Target, pseudouridine synthase: MPHLRFRAVDPQTVQTLSKPLIDELKPLMDCPREDFTFEYIYSTFFHEGEVSSAYPFVEVLWFDRGQEVQDAVAKVVTSQVRGVIGEDVDVAVIFTALDAKGYYDNGEHY

Starting nanobody: EVQLVESGGGVVQPGGSLRLSCVASRIDVRYSVFAWYRQTPGNQRDWLATILPKGRAFYADSVKGRFTVSRDNAKNTVYLQMNSLRPEDTALYYCRDYEYNYWGQGTLVTVSS

The predicted pose of the binder on its target:
């Protein structure tokens, strides 16, 4: 943990981001590099009955580090995604703060 | 339009110090996240340091303890103080704002005897 899920971003883009994002997010989140997971999620999007191009949608699953860090992480993720796919692209970032007692690793919670 | 102008680069001997400046226009440094990066020929830009609006700063392991990021709100300027410089610190140094994702033009630092 942390775990980043990417929708509407091709797998090559996720691969490209997976090192520079750790470099910058590791100190912000105070986590070992080994704890980061970057997951590509294939999705089909629809709008008004048609297949739609979506917008990059990034879900950050993490143990909370406070609002100031969360704001910085959102800005870093947004900026790095745009640096690869375009500065005029809308990027959504959402956070799911995990409860330690709800997160089980090998059958035991934190 | 946001502009970031880096300055303060130059030639310095190993062990020396430099202070880089990033003067921002049309963005208030008090309310934005700023970072410093560097780039050597043929390589991607490497992240070095980030400063948050409230002044907390974060550093890459390669520069922690030697480099310090700061800002002067009155001059709308972000600084990178570089101490104990090594030949591997030779690079083009850029500042970046995360509000509008602008980069400066870069300032060259050369560390050689």

The site was mostly helical, with the target's acidic Glu24 and Glu68 and basic Lys75 among nonpolar residues such as Pro27, Leu28, Ala72 and Val76. The binder's framework Tyr37 and Trp47 met target Glu24, its CDR2 covered Pro27, Leu28 and Glu68 on the target, and its CDR3 reached the target's Lys75, Ser79 and Glu87. Numbering is sequential along each chain, and all mutations are in the binder. Every structure and every effect of a mutation was computed, not measured.

K54R/F58E in CDR2 was predicted to strongly disfavor binding. Binder Lys54 had rested against target Glu68, and Phe58 against target Pro27 and Leu28, but the mutant could not be placed reliably. A carboxylate would suit that nonpolar patch poorly, although neither mutation was tested alone.

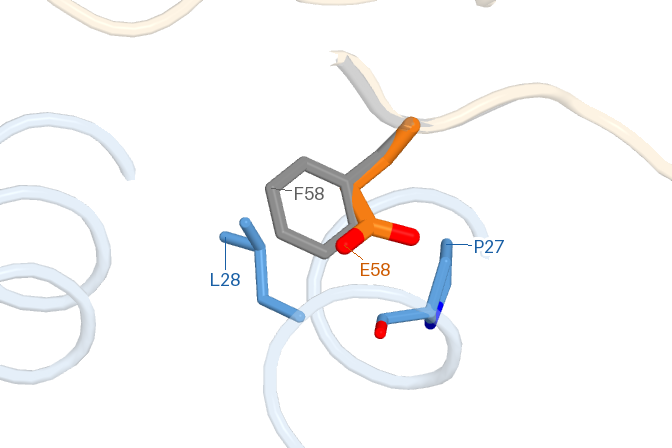
F58E laid onto the parent's pose near target Pro27 and Leu28, with the old side chain gray, the new one orange and target residues blue. Throughout, dashed lines are the polar contacts of just the one model drawn; some don't hold up in repeat predictions, and the text doesn't count them.

V29L/E99D, in CDR1 and CDR3, strengthened predicted binding and became the parent sequence. Binder position 29 made no lasting contact before or after. The shorter Asp99 kept the salt bridge to target Lys75 and also packed against it, while binder Tyr31 gained a backbone hydrogen bond to that lysine. A closer fit there may explain the gain, though Leu29 could have helped indirectly.

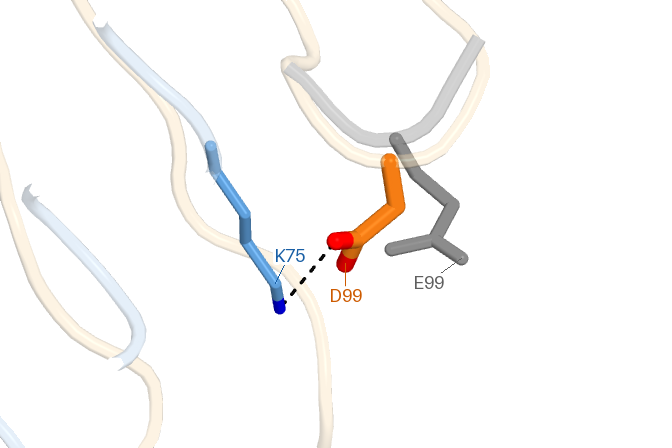
E99D beside target Lys75.

L52N/F58M yielded a far looser binder in the prediction, with no dependable pose. Binder Leu52 had lain against target Glu68 and Ala72, and Phe58 over target Pro27 and Leu28. A polar amide and a flexible thioether probably weakened both areas of CDR2 packing.

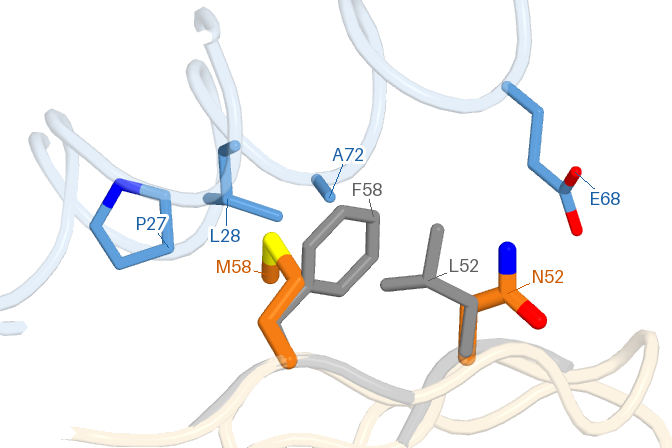
L52N/F58M laid onto the parent's pose, with target Pro27, Leu28, Glu68 and Ala72.

When R56K/D99Y was introduced, the modelled complex was much weaker and its arrangement uncertain. Binder Arg56 had only grazed target Glu68 and Val69, whereas Asp99 had paired with target Lys75. Tyrosine's bulk in place of the small acid may have been the problem, but the two mutations were not separated.

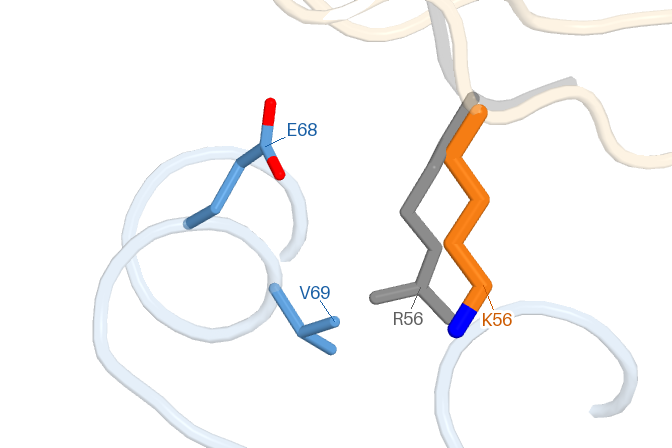
R56K near target Glu68 and Val69.

Y31D/R56D had a neutral influence on predicted binding and was not kept. Binder Asp31 only brushed target Lys75, losing the backbone hydrogen bond, and Asp56 put a like charge near target Glu68. Binder Arg96 also lost its bond to the backbone of target Ser79. These apparent setbacks do not explain the unchanged outcome.

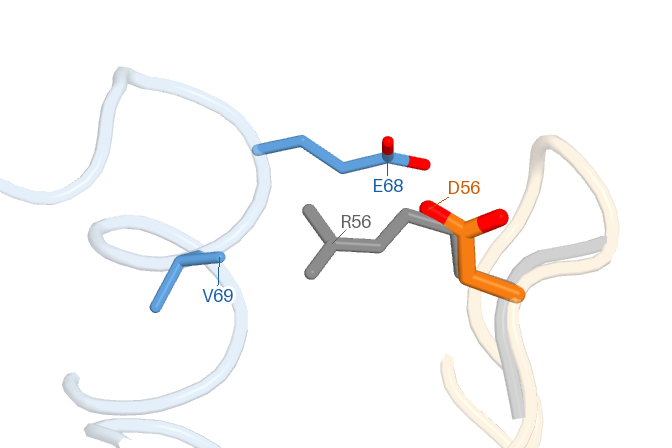
R56D near target Glu68 and Val69.

The CDR1 mutation S32N left predicted binding about as it was, and the parent sequence stood. Neither serine nor asparagine made steady contact with the target. The bond from binder Arg96 to the target's Ser79 backbone again disappeared without evident cost.

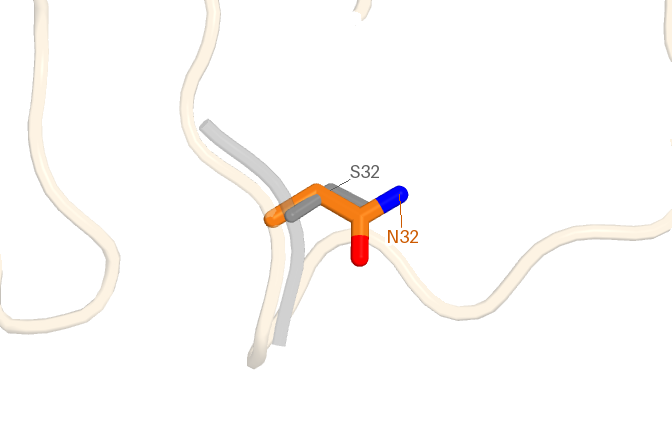
S32N, with no target residue close enough to draw.

F58W/N101L yielded a looser predicted binder. Binder Trp58 still covered target Pro27 and Leu28 and added a hydrogen bond to the Glu24 backbone. Binder Leu101 traded hydrogen bonds with target Ser79 and Glu87 for packing against Ser79 and Arg82. Contacts shifted elsewhere too: target Glu24 lost binder Tyr37 as a partner and gained Trp47 and Thr50. The new bonds may have reflected a displaced interface more than an improved one.

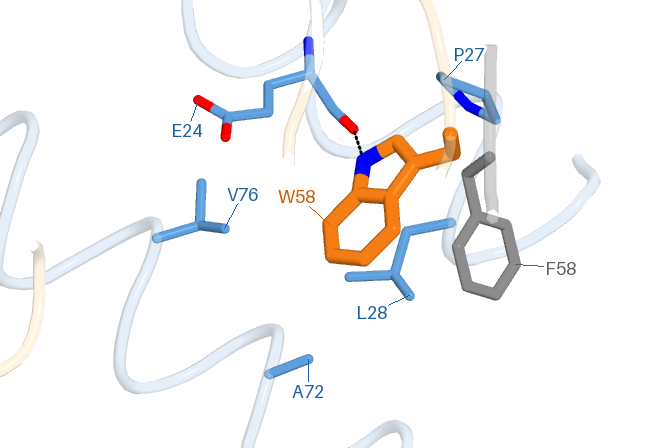
F58W among target Glu24, Pro27, Leu28, Ala72 and Val76.

With D99Q/N101E, the computed complex was weaker. Binder Gln99 gave up the salt bridge to target Lys75, and binder Tyr31 and Arg96 each lost a hydrogen bond. Binder Glu101 still bonded to target Ser79 but brought its negative charge close to Glu87 on the target, a plausible source of repulsion.

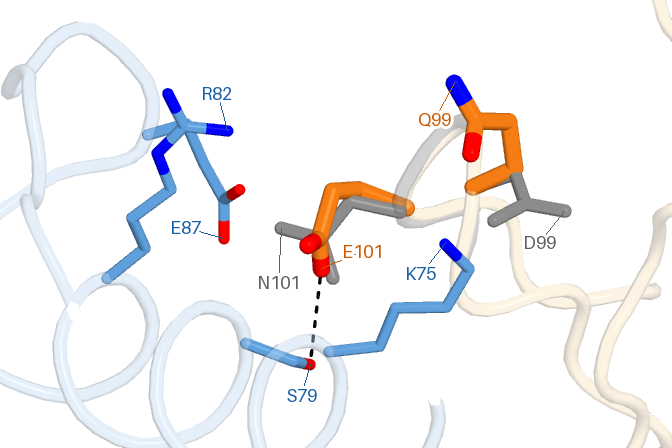
D99Q/N101E with target Lys75, Ser79, Arg82 and Glu87.

L52K in CDR2 strongly disfavored predicted binding. The binder's leucine had packed against target Glu68 and Ala72, and with lysine no reliable pose emerged. Despite the nearby acid, this position appeared to need nonpolar packing, perhaps because a charge would be partly buried there.

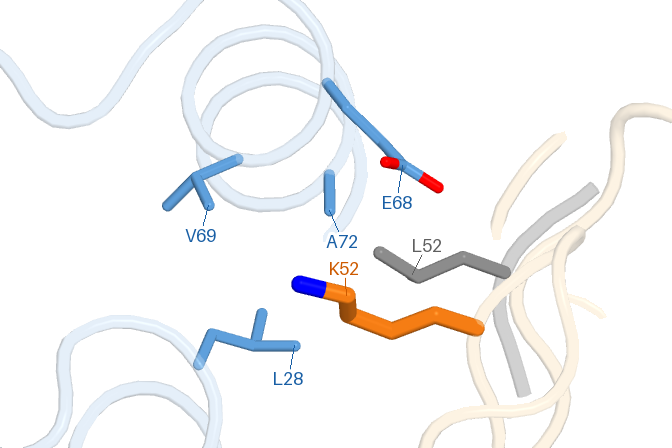
L52K among target Leu28, Glu68, Val69 and Ala72.

The CDR3 pair Y98F/D99N greatly weakened predicted binding, leaving the binder without a clear placement. Binder Tyr98 had hydrogen-bonded to target Glu24 while lying against Lys75, Val76 and Ser79. These modest-looking swaps removed both its hydroxyl and the charge with which binder Asp99 held target Lys75. Either loss, or both together, could have been responsible.

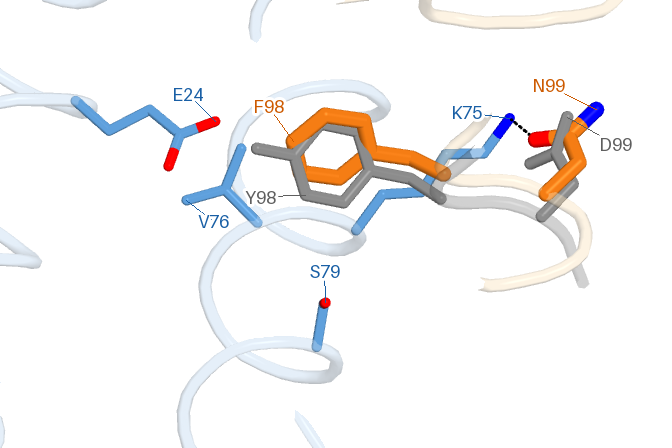
Y98F/D99N with target Glu24, Lys75, Val76 and Ser79.

V33E/R96A gave a binder expected to be far looser, with no trustworthy pose. Binder Val33 had packed against target Lys75, and Arg96 had hydrogen-bonded to target Ser79. The design put a charge at a packing position and removed a long polar side chain, so the cause remained ambiguous.

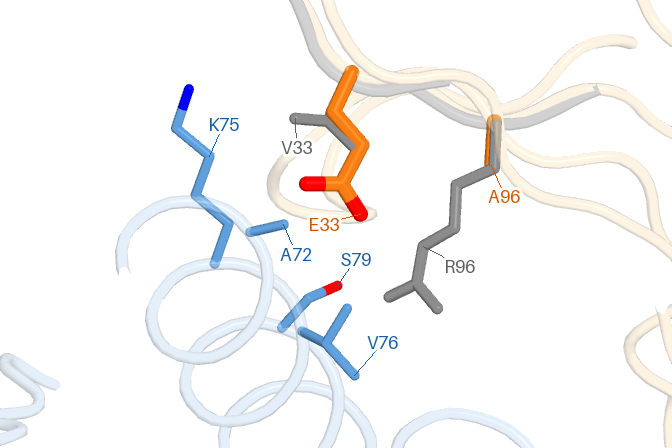
V33E/R96A laid onto the parent's pose, with target Ala72, Lys75, Val76 and Ser79.

When Y98A was introduced alone, the predicted complex was weaker. Alanine retained contact with target Lys75 but lost the hydrogen bond to Glu24 and the packing against Glu24, Val76 and Ser79. A methyl group presumably could not span the site as the tyrosine had.

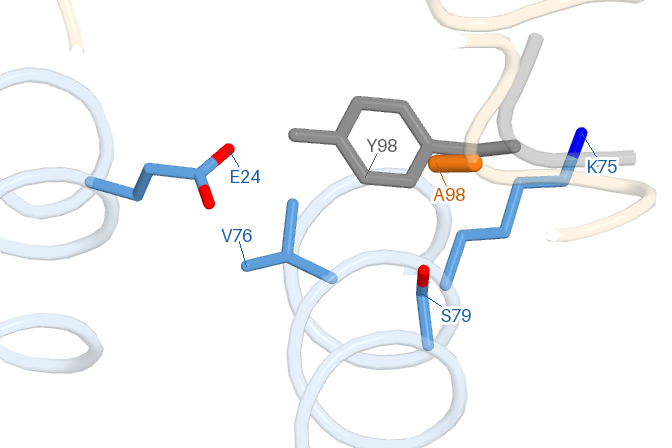
Y98A with target Glu24, Lys75, Val76 and Ser79.

Y31L in CDR1 was neutral for predicted binding and was not carried forward. Binder Leu31 only skimmed target Lys75, without the backbone hydrogen bond, and binder Arg96 lost its bond to the target's Ser79 backbone. With both aspartate and leucine tolerated, the side chain at position 31 seemed to matter little.

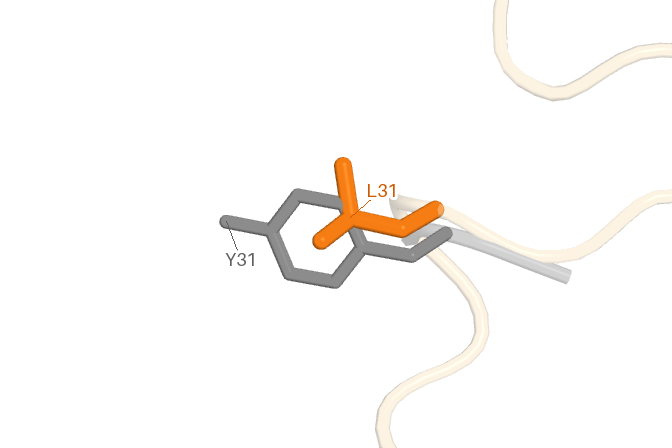
Y31L, with no target residue near enough to show.

The CDR1 mutation V33M strengthened predicted binding and joined the parent sequence. Methionine kept valine's contact with target Lys75 and extended to Ala72. This added nonpolar packing apparently outweighed the loss of binder Tyr31's backbone bond and of binder Lys54's contact with target Glu68.

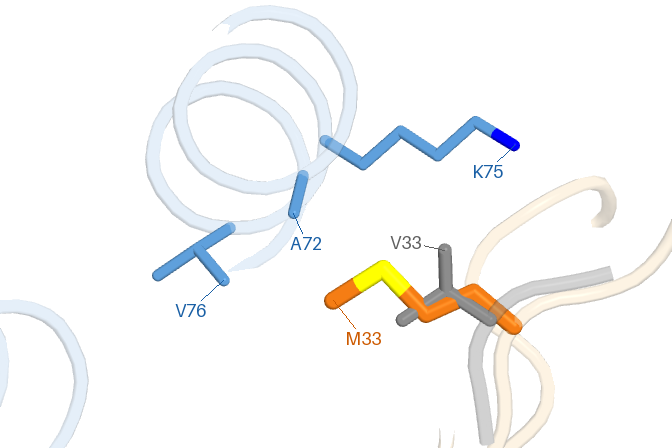
V33M beside target Ala72, Lys75 and Val76.

Y31E/T50K yielded a much looser binder in the model. Binder position 31 stayed at the fringe of target Lys75. Binder Lys50, where threonine had scarcely reached target Glu24, formed a salt bridge with it and leaned on Leu28, while binder Asp61 paired with target Lys26. Binder Asn101 lost its packing against target Ser79, but the contacts hardly explain so large a drop. Crowding or burial of the new lysine is one possibility.

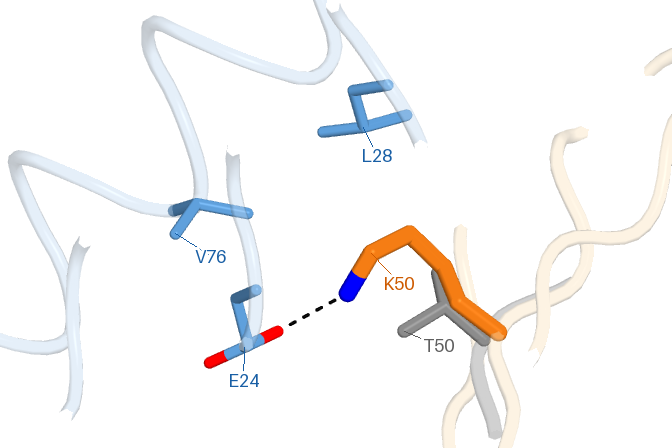
T50K with target Glu24, Leu28 and Val76.

With F58M alone, the modelled complex was weaker. Methionine still touched target Pro27 and Leu28, but binder Arg56 lost the salt bridge to target Glu68 that it made in this parent. The flat, rigid phenyl ring probably seated CDR2 better than a flexible chain did.

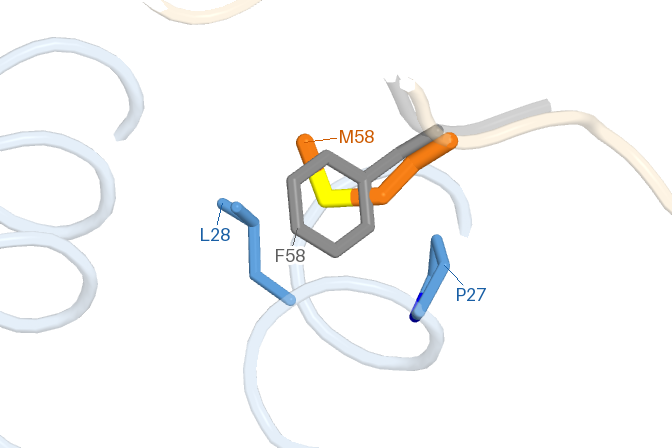
F58M against target Pro27 and Leu28.

D99Q/N101Y in CDR3 favored predicted binding and became the parent sequence. Binder Gln99 let go of target Lys75, while Tyr101 exchanged a hydrogen bond to target Ser79 for packing across Thr78, Ser79 and Arg82. Binder Arg96 gained a salt bridge to target Glu87, and Tyr98 a backbone hydrogen bond to target Lys75. The contrast with D99Q/N101E pointed to the tyrosine, although that design had a different parent.

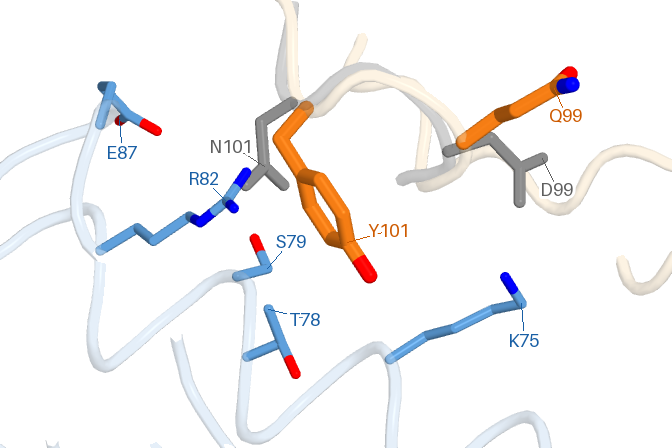
D99Q/N101Y with target Lys75, Thr78, Ser79, Arg82 and Glu87.

The CDR3 reversion Y101N weakened predicted binding and was not kept. Asparagine hydrogen-bonded to target Ser79 and Glu87 but no longer covered Thr78 and Arg82. Binder Arg96 switched its salt bridge from target Glu87 to Glu24, and binder Tyr98 lost its backbone bond. This isolated a contribution from Tyr101, suggesting that broad packing was worth more here than the amide's hydrogen bonds.

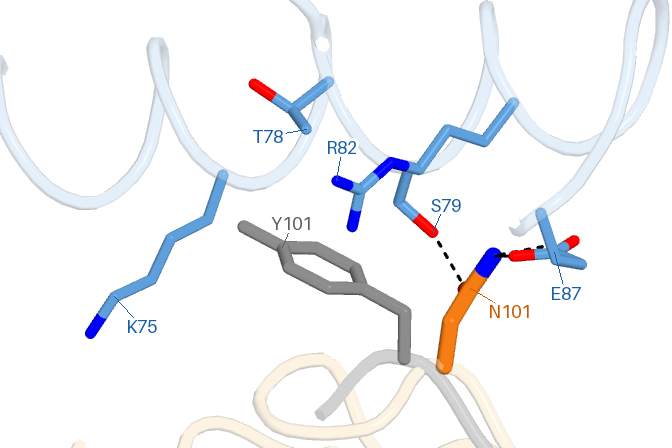
Y101N with target Lys75, Thr78, Ser79, Arg82 and Glu87.

The best design carried V29L/V33M/E99Q/N101Y and was predicted, with a confidently modelled interface, to bind far better than the starting nanobody: EVQLVESGGGVVQPGGSLRLSCVASRIDLRYSMFAWYRQTPGNQRDWLATILPKGRAFYADSVKGRFTVSRDNAKNTVYLQMNSLRPEDTALYYCRDYQYYYWGQGTLVTVSS

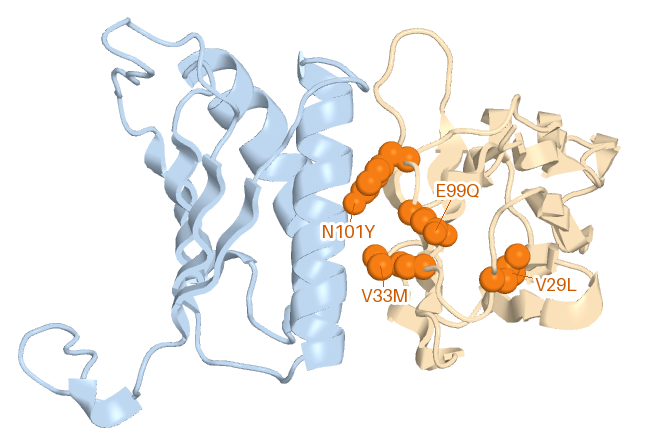
The whole final complex, with the target pale blue, the binder pale orange and side chains that differ from the start as orange spheres.

Overall, the predictions favored broad packing on the target's helices, supported by a few polar anchors. They preferred binder Phe58 over target Pro27 and Leu28, nonpolar Leu52 beside target Glu68, Met33 reaching target Ala72 and Lys75, Tyr98 spanning target Glu24 and Val76, and Tyr101 across target Thr78, Ser79 and Arg82. The best model also kept binder Tyr37 and Trp47 at target Glu24, and binder Arg96 at target Ser79 and Glu87, though none of these was tested alone. Binder positions 31 and 32 tolerated change, and the salt bridge from position 99 was dispensable alongside Tyr101. The predictions argued against lysine at binder position 52, methionine at 58 and alanine at 98. Less certainly, because the evidence came from paired mutations, they also disfavored lysine at 50 and acids at 33, 58 and 101.